# Minibinder substitutions against the PH domain of mouse pleckstrin homology domain-containing family G member 2

Target sequence: ELVLEGTFRGGGGGGPRLRGGERLLFLFSRMLLVAKRRGPEYTYKGHIFCCNLSVSETPRDPLGFKVSDLTIPKHRHLFQAKNQEEKRLWIHCLQRLFF

Starting binder: MKVILVFDKEDGELSIPPETLKNYVILLEKYSNFDEILEEFLKYVKKIAKTKSKEELAKEVKEKLKGLLPEGIKVEVIFDGDKLRIILEV

Computed backbone of the complex, before any changes:
């Protein structure tokens, strides 16, 4: 049921990558879960059902990608991948999990 | 299945242990308003956390969640140091 897991620099809310701290992304078959590490545990930061998820590249950061919940106006998360291969994998998986 | 939530009385934060993360996602998928229920619950517990003893807080947390959650979900609340462990049995 868990498809991918990754750690990214970034966060919610519109800022450049330098404003966000570490975020953990857990991609499940129907949902993307966004969390922040809190000691041995996770703080929930949000979720997006895959059927409402939009992903796109960011023109200003070649390693960046944006994830949005289409049901929430102006909602977006900005993340920075570690390399182009990671970025392509995540965009591919996020774009393909519509059912 | 069990979902475990941890409430820290001192900073008012609600956390999810890693062992229960998958089950938490299953609850979000199964109950469309579960995140709204948790938001209402968190507002309530933050309000009373500053004035209640740990024992009083645990009792009120259990009763509030039982009132907010669908029938069939069992709620237990136990102390874990200065934190409350909230166990939902689904």
């Amino acid at each position: 049921e868990l498809v991918l897991e990754g750690t990214f620099r970034g966060g919610g809310g519109g800022g450049p990558r330098l404003r966000g701290g570490e975020r953990l992304l857990f991609l499940f078959s129907r949902m993307l879960l966004v969390a922040k590490r809190r000691g041995p545990e996770y703080t929930y930061k949000g979720h997006i059902f895959c059927c409402n998820l939009s992903v796109s590249e960011t023109p200003r950061d070649p390693l960046g990608f944006k994830v949005s919940d289409l049901t929430i106006p102006k909602h977006r998360h900005l993340f920075q991948a570690k390399n182009q291969e990671e970025k392509r994998l995540w965009i591919h998986c996020l774009q393909r999990l519509f059912f | 299945m069990k979902v475990i939530l941890v409430f820290d009385k001192e900073d008012g934060e609600l956390s999810i242990p890693p062992e229960t993360l998958k089950n938490y996602v299953i609850l979000l998928e199964k109950y469309s308003n579960f995140d709204e229920i948790l938001e209402e619950f968190l507002k309530y517990v933050k309000k009373i956390a500053k004035t209640k003893s740990k024992e009083e807080l645990a009792k009120e947390v259990k009763e509030k969640l039982k009132g907010l959650l669908p029938e069939g979900i069992k709620v237990e609340v136990i102390f874990d140091g200065d934190k409350l462990r909230i166990i939902l049995e689904v």

Every structure and binding effect described here is predicted by computation rather than measured.

## 1. Pro17Ile and Tyr24Glu

Pro17Ile with Tyr24Glu in the binder is expected to lower affinity for the target. In the starting design, the first template, loop residue Pro17 rests against target Glu41, and Tyr24 of helix 1 against target Tyr44. The variant cannot be placed reliably, perhaps because it loses loop rigidity or an aromatic contact.

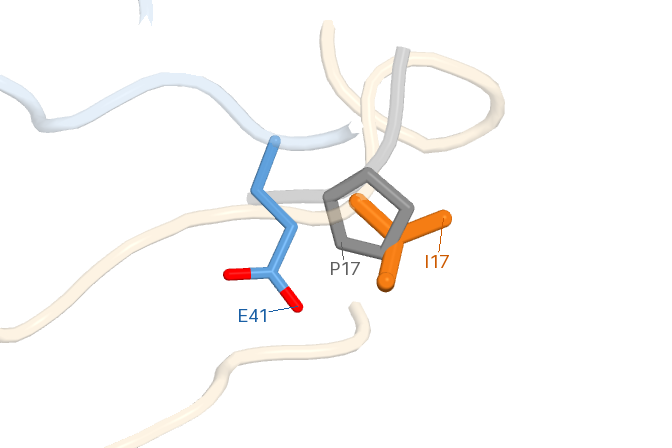
Pro17Ile beside target Glu41, with the old side chain gray, the new one orange and target residues blue. Only one of the repeated predictions is pictured each time, with dashes for its possible hydrogen bonds; only those that persist from model to model count as bonds in the text.

## 2. Leu21Gln and Lys22Arg

The Leu21Gln/Lys22Arg variant should bind less tightly than the template. In helix 1, Leu21 sits against target Phe26, Leu33 and Tyr42, while Lys22 grazes target Phe28. No dependable complex emerges. Arginine preserves the charge, so the likelier cause is a polar amide facing a hydrophobic patch.

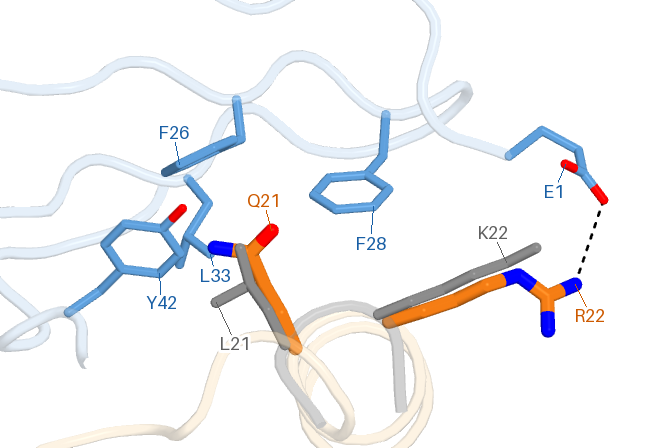
Leu21Gln and Lys22Arg near target Phe26, Phe28, Leu33 and Tyr42.

## 3. Leu14Thr and Leu28Val

Leu14Thr with Leu28Val gives a predicted loss in affinity. Position 14, in strand 2, touches the target only lightly with either residue. In helix 1, Val28 retains leucine's contacts with target Met31 and His47 and adds Phe49. Binder Ser15 loses its hydrogen bond to target Arg38, but the contacts offer no clear explanation.

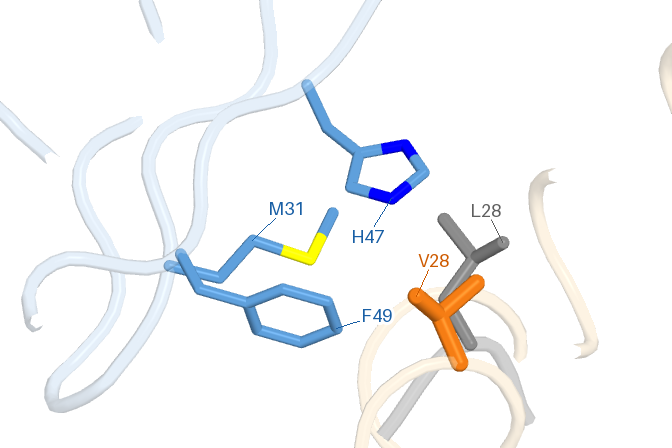
Leu28Val with target Met31, His47 and Phe49.

## 4. Val25Ala and Asp35Ala

Val25Ala with Asp35Ala is expected to raise affinity, and this variant becomes the template. In helix 1, Ala25 keeps valine's contact with target Phe28 but leaves Met31. In helix 2, Asp35 lay against target His47, whereas Ala35 meets Tyr44. Binder Glu29 now reaches target Phe49, and binder Ser15 switches its hydrogen bond from target Arg38 to Glu41. Smaller side chains may let the helices settle better, though neither substitution is tested alone.

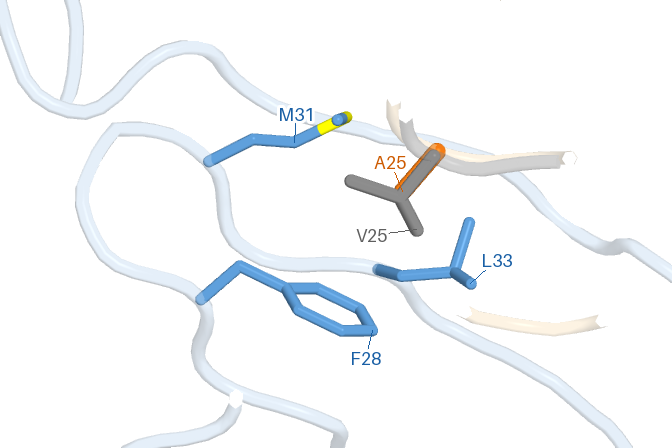
Val25Ala with target Phe28, Met31 and Leu33.

## 5. Asp11Thr and Arg85Gly

The Asp11Thr/Arg85Gly variant should bind far less tightly than the template. Loop residue Asp11 forms a salt bridge with target Arg38, which neutral Thr11 cannot replace. Position 85 has no lasting target contact before or after, but glycine could weaken strand 4 and add to the cost.

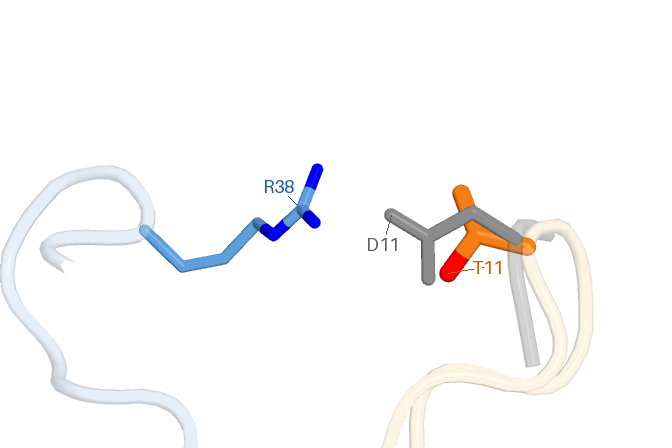
Asp11Thr beside target Arg38.

## 6. Ile16Leu and Glu29Thr

For Ile16Leu with Glu29Thr, the prediction is a loss in affinity. Leu16 preserves strand 2's backbone hydrogen bond with target Tyr42. Glu29 of helix 1 had a salt bridge to target Arg30 and lay against Phe49, whereas the shorter, uncharged Thr29 only brushes them. That may explain the loss, along with binder Leu21 leaving target Leu33 and binder Ala35 leaving target Tyr44.

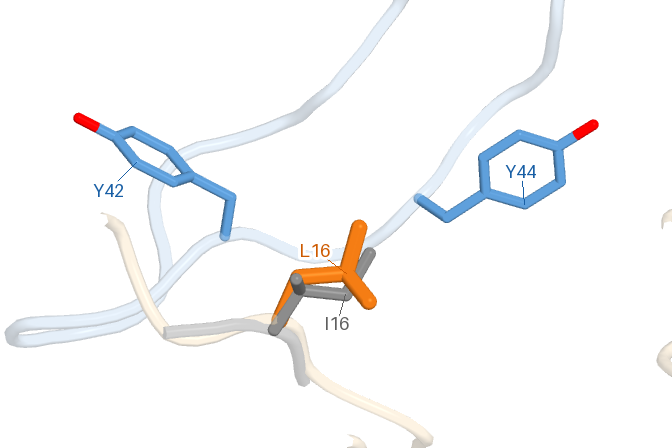
Ile16Leu with target Tyr42 and Tyr44.

## 7. Glu13Gly and Leu21Ala

Glu13Gly with Leu21Ala is expected to lower affinity sharply. Glu13 of strand 2 lay along target Arg38, and Leu21 covered target Phe26, Leu33 and Tyr42. Truncating both leaves no credible binding mode, probably because too little side chain remains to cover these surfaces.

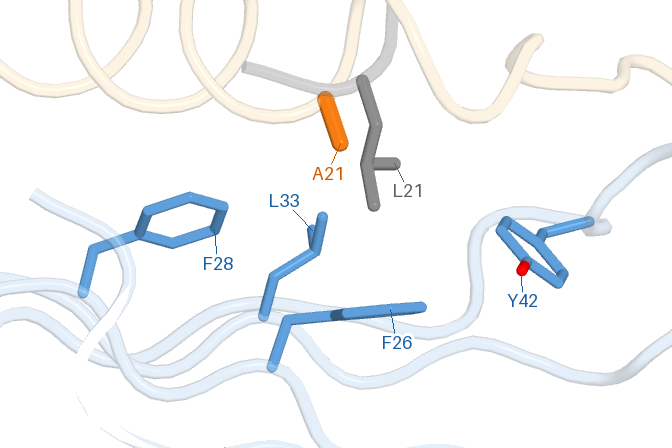
Leu21Ala near target Phe26, Phe28, Leu33 and Tyr42.

## 8. Ile16Pro and Pro18Leu

The Ile16Pro/Pro18Leu variant should bind much more weakly than the template. Ile16 is hydrogen-bonded to the backbone of target Tyr42, and loop residue Pro18 nestles against target Pro40, Glu41 and Tyr42. The variant's placement is uncertain. Proline lacks an amide hydrogen and may disrupt strand pairing at 16, while leucine may fit the loop site poorly.

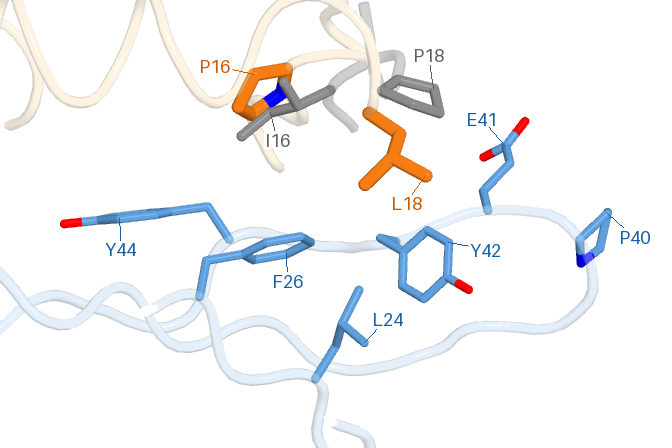
Ile16Pro and Pro18Leu near target Pro40, Glu41, Tyr42 and Tyr44.

## 9. Asp8Pro and Glu13Ser

Asp8Pro with Glu13Ser shows a computed drop in affinity. Proline in strand 1 removes Asp8's salt bridge to target Arg38, while Ser13 hydrogen-bonds to that arginine where Glu13 leaned on it. Binder Leu14 gains a backbone bond to target Tyr44, but binder Ser15 and Pro18 lose interactions with target Glu41. The new bonds apparently fail to compensate.

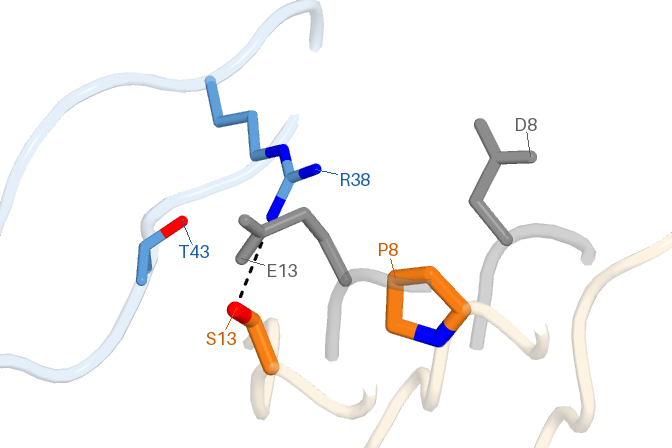
Asp8Pro and Glu13Ser with target Arg38 and Thr43.

## 10. Glu13Ile and Leu21Ile

Glu13Ile with Leu21Ile is expected to raise affinity, and both substitutions enter the template. The partners are unchanged: target Arg38 for Ile13, and target Phe26, Leu33 and Tyr42 for Ile21. Beta-branched isoleucine may stabilize strand 2 or fit the hydrophobic patch more closely, but the contacts do not settle this.

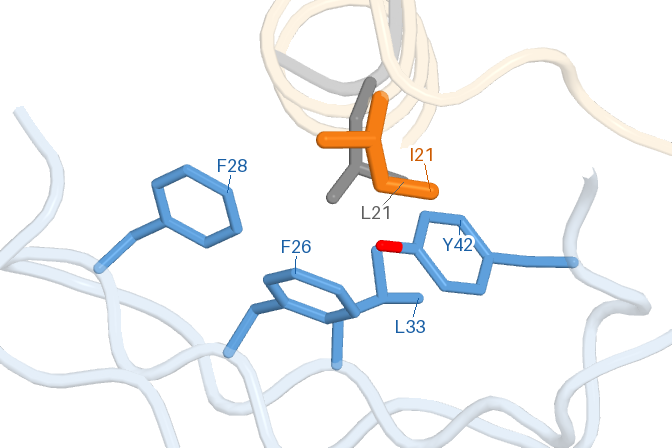
Leu21Ile with target Phe26, Phe28, Leu33 and Tyr42.

## 11. Val6Ala and Ile16Lys

The Val6Ala/Ile16Lys variant should bind far less tightly than the template. Val6 of strand 1 touched target Glu41, and Ile16 paired with target Tyr42. The model finds no convincing complex. Lysine can still make backbone bonds, so lost hydrophobic bulk or the added charge may be responsible.

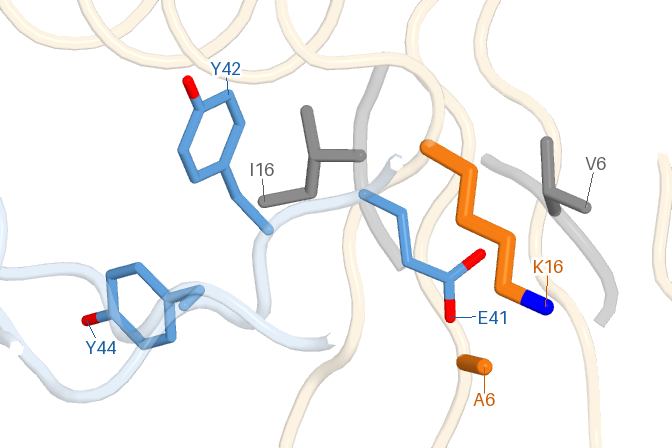
Val6Ala and Ile16Lys near target Glu41, Tyr42 and Tyr44.

## 12. Pro18Gly and Leu28His

Pro18Gly with Leu28His brings a large predicted loss in affinity. Gly18 exchanges proline's fit against target Pro40, Glu41 and Tyr42 for a backbone bond to Pro40. His28 retains target Met31 and His47 but loses Tyr44, and binder Ile13 leaves target Arg38. New hydrogen bonds from binder Leu14 and Glu29 seem insufficient to offset a looser loop and poorer nonpolar contact.

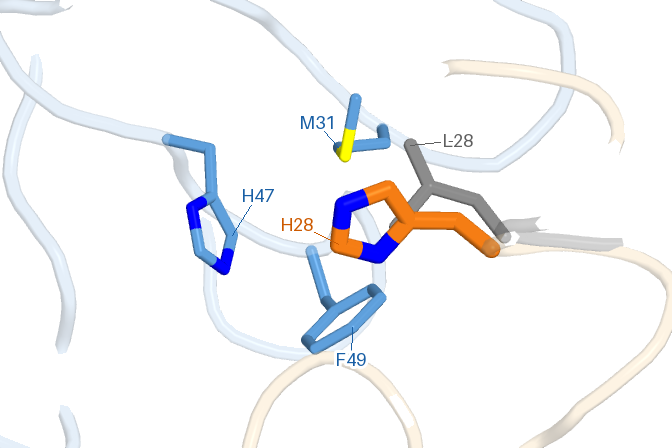
Leu28His with target Met31, His47 and Phe49, the old binder overlaid on the new pose.

## 13. Pro18Ala and Ile21Met

Pro18Ala with Ile21Met is expected to lower affinity substantially. Ala18 holds on to target Tyr42 but loses Pro40 and Glu41, while flexible Met21 keeps isoleucine's partners. This suggests the proline ring matters, although methionine may share the blame.

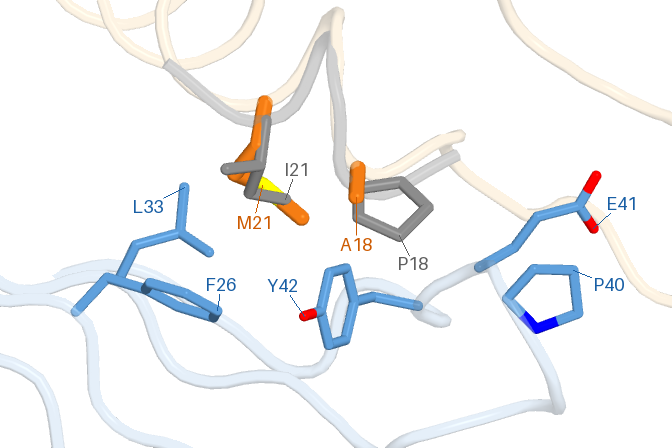
Pro18Ala and Ile21Met with target Phe26, Leu33, Pro40, Glu41 and Tyr42.

## 14. Ile21Gln and Lys22Ile

The Ile21Gln/Lys22Ile variant should bind much less tightly than the template. Ile21 occupied the target's hydrophobic patch and Lys22 lay against target Phe28. As with the earlier Gln21 variant, no reliable placement results, suggesting that the patch tolerates a polar side chain poorly.

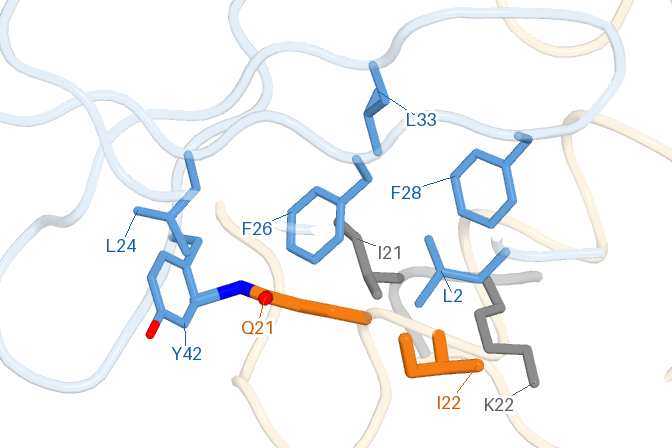
Ile21Gln and Lys22Ile near target Phe26, Phe28, Leu33 and Tyr42.

## 15. Ile13Leu and Tyr24His

For Ile13Leu with Tyr24His, the model indicates a loss in affinity. Leu13 still lies along target Arg38, but His24 does not sustain tyrosine's contact with target Tyr44. The smaller, more polar ring is a plausible cause, as is losing beta-branching at 13.

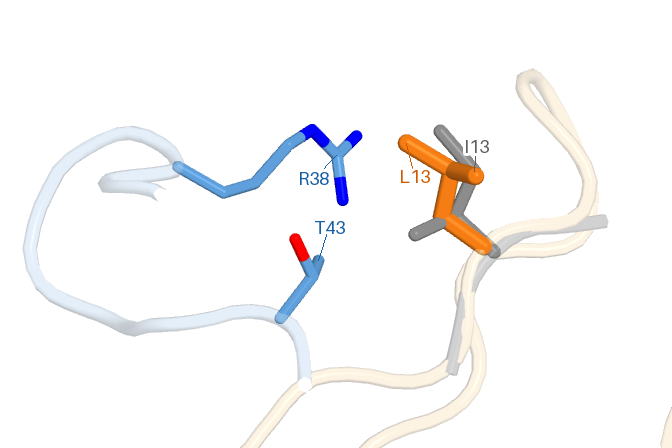
Ile13Leu with target Arg38 and Thr43.

## 16. Ile13Lys and Glu29Leu

Ile13Lys with Glu29Leu is expected to lower affinity greatly. Lys13 remains against target Arg38, bringing like charges together. Leu29 keeps glutamate's contact with target Phe49 and also rests on Arg30 and Met31, but cannot form a salt bridge. Both changes make the binder more positive beside target arginines, which probably outweighs the added contact.

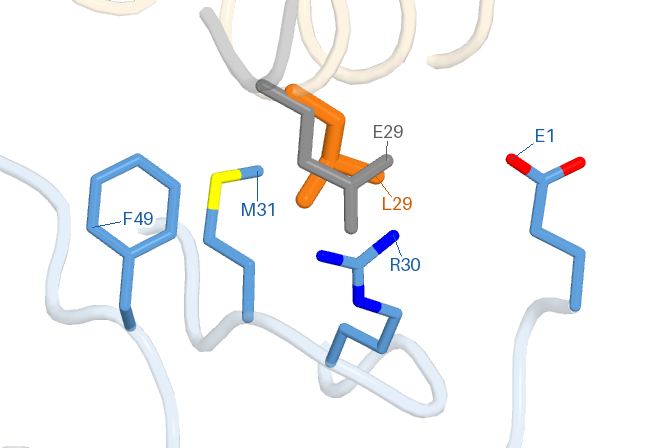
Glu29Leu with target Arg30, Met31 and Phe49.

## 17. Asp11Gly and Ala35Val

The Asp11Gly/Ala35Val variant should bind less tightly than the template. Gly11 only skims target Arg38, while Val35 touches target Tyr44 as alanine did. The missing Asp11 salt bridge is again a likely cause, and binder Ser15 and Pro18 also lose interactions with target Glu41.

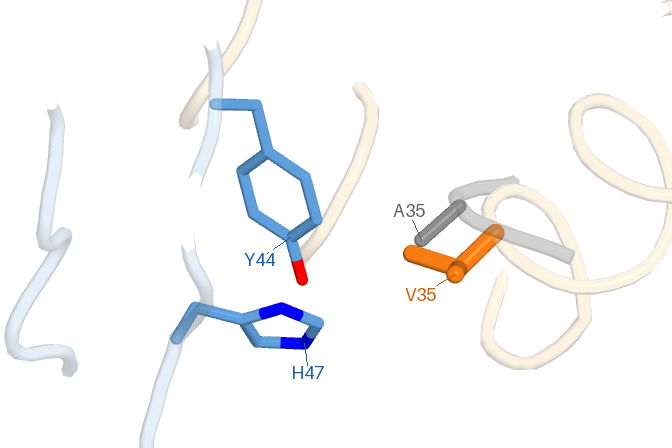
Ala35Val with target Tyr44 and His47.

## 18. Ala25Gln and Leu28Phe

Ala25Gln with Leu28Phe yields a steep predicted fall in affinity. Ala25 sat against target Phe28, and Leu28 against target Met31, Tyr44 and His47. The variant has no trustworthy bound arrangement, possibly because the bulkier side chains crowd helix 1 off this surface.

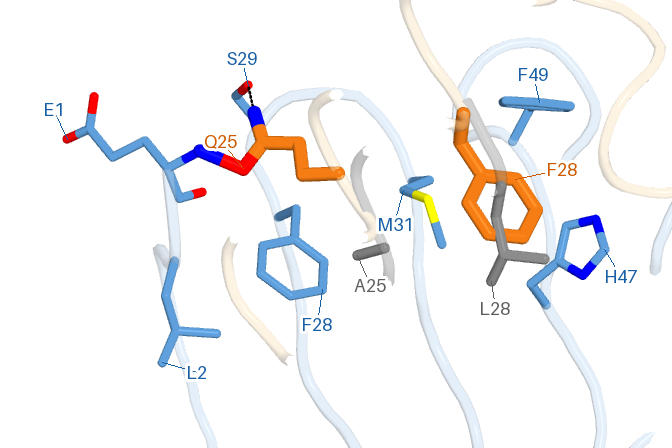
Ala25Gln and Leu28Phe near target Phe28, Met31, His47 and Phe49.

## 19. Pro17Arg and Lys22Ala

Pro17Arg with Lys22Ala is expected to raise affinity, and both are kept. Arg17 only grazes target Glu41, as proline does in the template, and Ala22 retains the contact with target Phe28. Binder Ile16 now rests against target Tyr44, and binder Glu29 against target Arg30. Trimming the lysine may let helix 1 seat better, though arginine could also contribute.

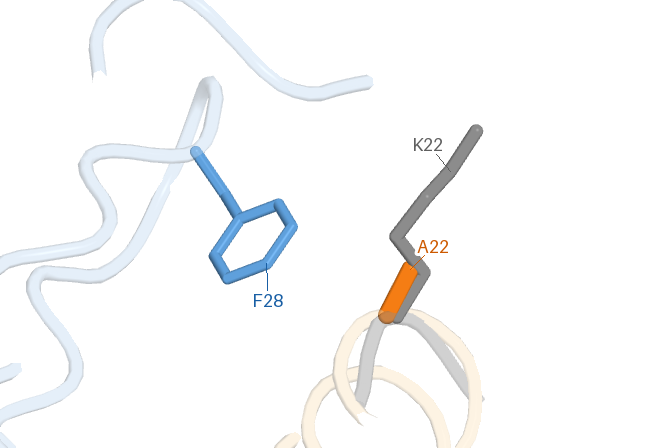
Lys22Ala beside target Phe28.

## Final design

Variant 19 is the best overall, with a confidently modelled interface and predicted binding far stronger than the starting design's. It carries Glu13Ile, Pro17Arg, Leu21Ile, Lys22Ala, Val25Ala and Asp35Ala.

Final sequence: MKVILVFDKEDGILSIRPETIANYAILLEKYSNFAEILEEFLKYVKKIAKTKSKEELAKEVKEKLKGLLPEGIKVEVIFDGDKLRIILEV

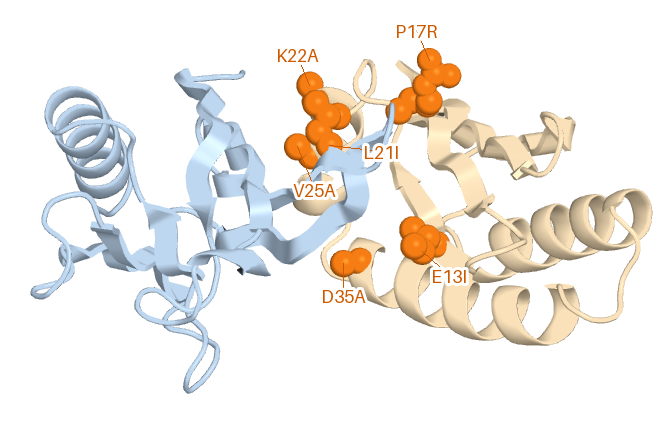
The final complex, with the target pale blue, the binder pale orange and side chains that differ from the start as orange spheres.

## What the target wants from a binder

Because substitutions come in pairs, preferences at single positions are inferences. Along the binder's strands and loops, the predictions favor Ile16, pairing with the backbone of target Tyr42, and Pro18, fitted against target Pro40, Glu41 and Tyr42. Target Arg38 is best matched by acidic side chains at binder 8 and 11, with isoleucine at 13.

On the helices, they favor a branched hydrophobic residue at 21, preferably isoleucine, for target Phe26, Leu33 and Tyr42. Binder Tyr24, Leu28 and Ala35 cover target Tyr44, with Leu28 also meeting Met31 and His47. Alanines at binder 22 and 25 suit target Phe28, and binder Glu29 complements target Arg30.

The predictions argue against replacing Pro18 or Ile16, putting a polar or tiny residue at 21, and adding bulk at 25 and 28 together. They also disfavor removing the acids that face the target's arginines or placing a positive charge at 13.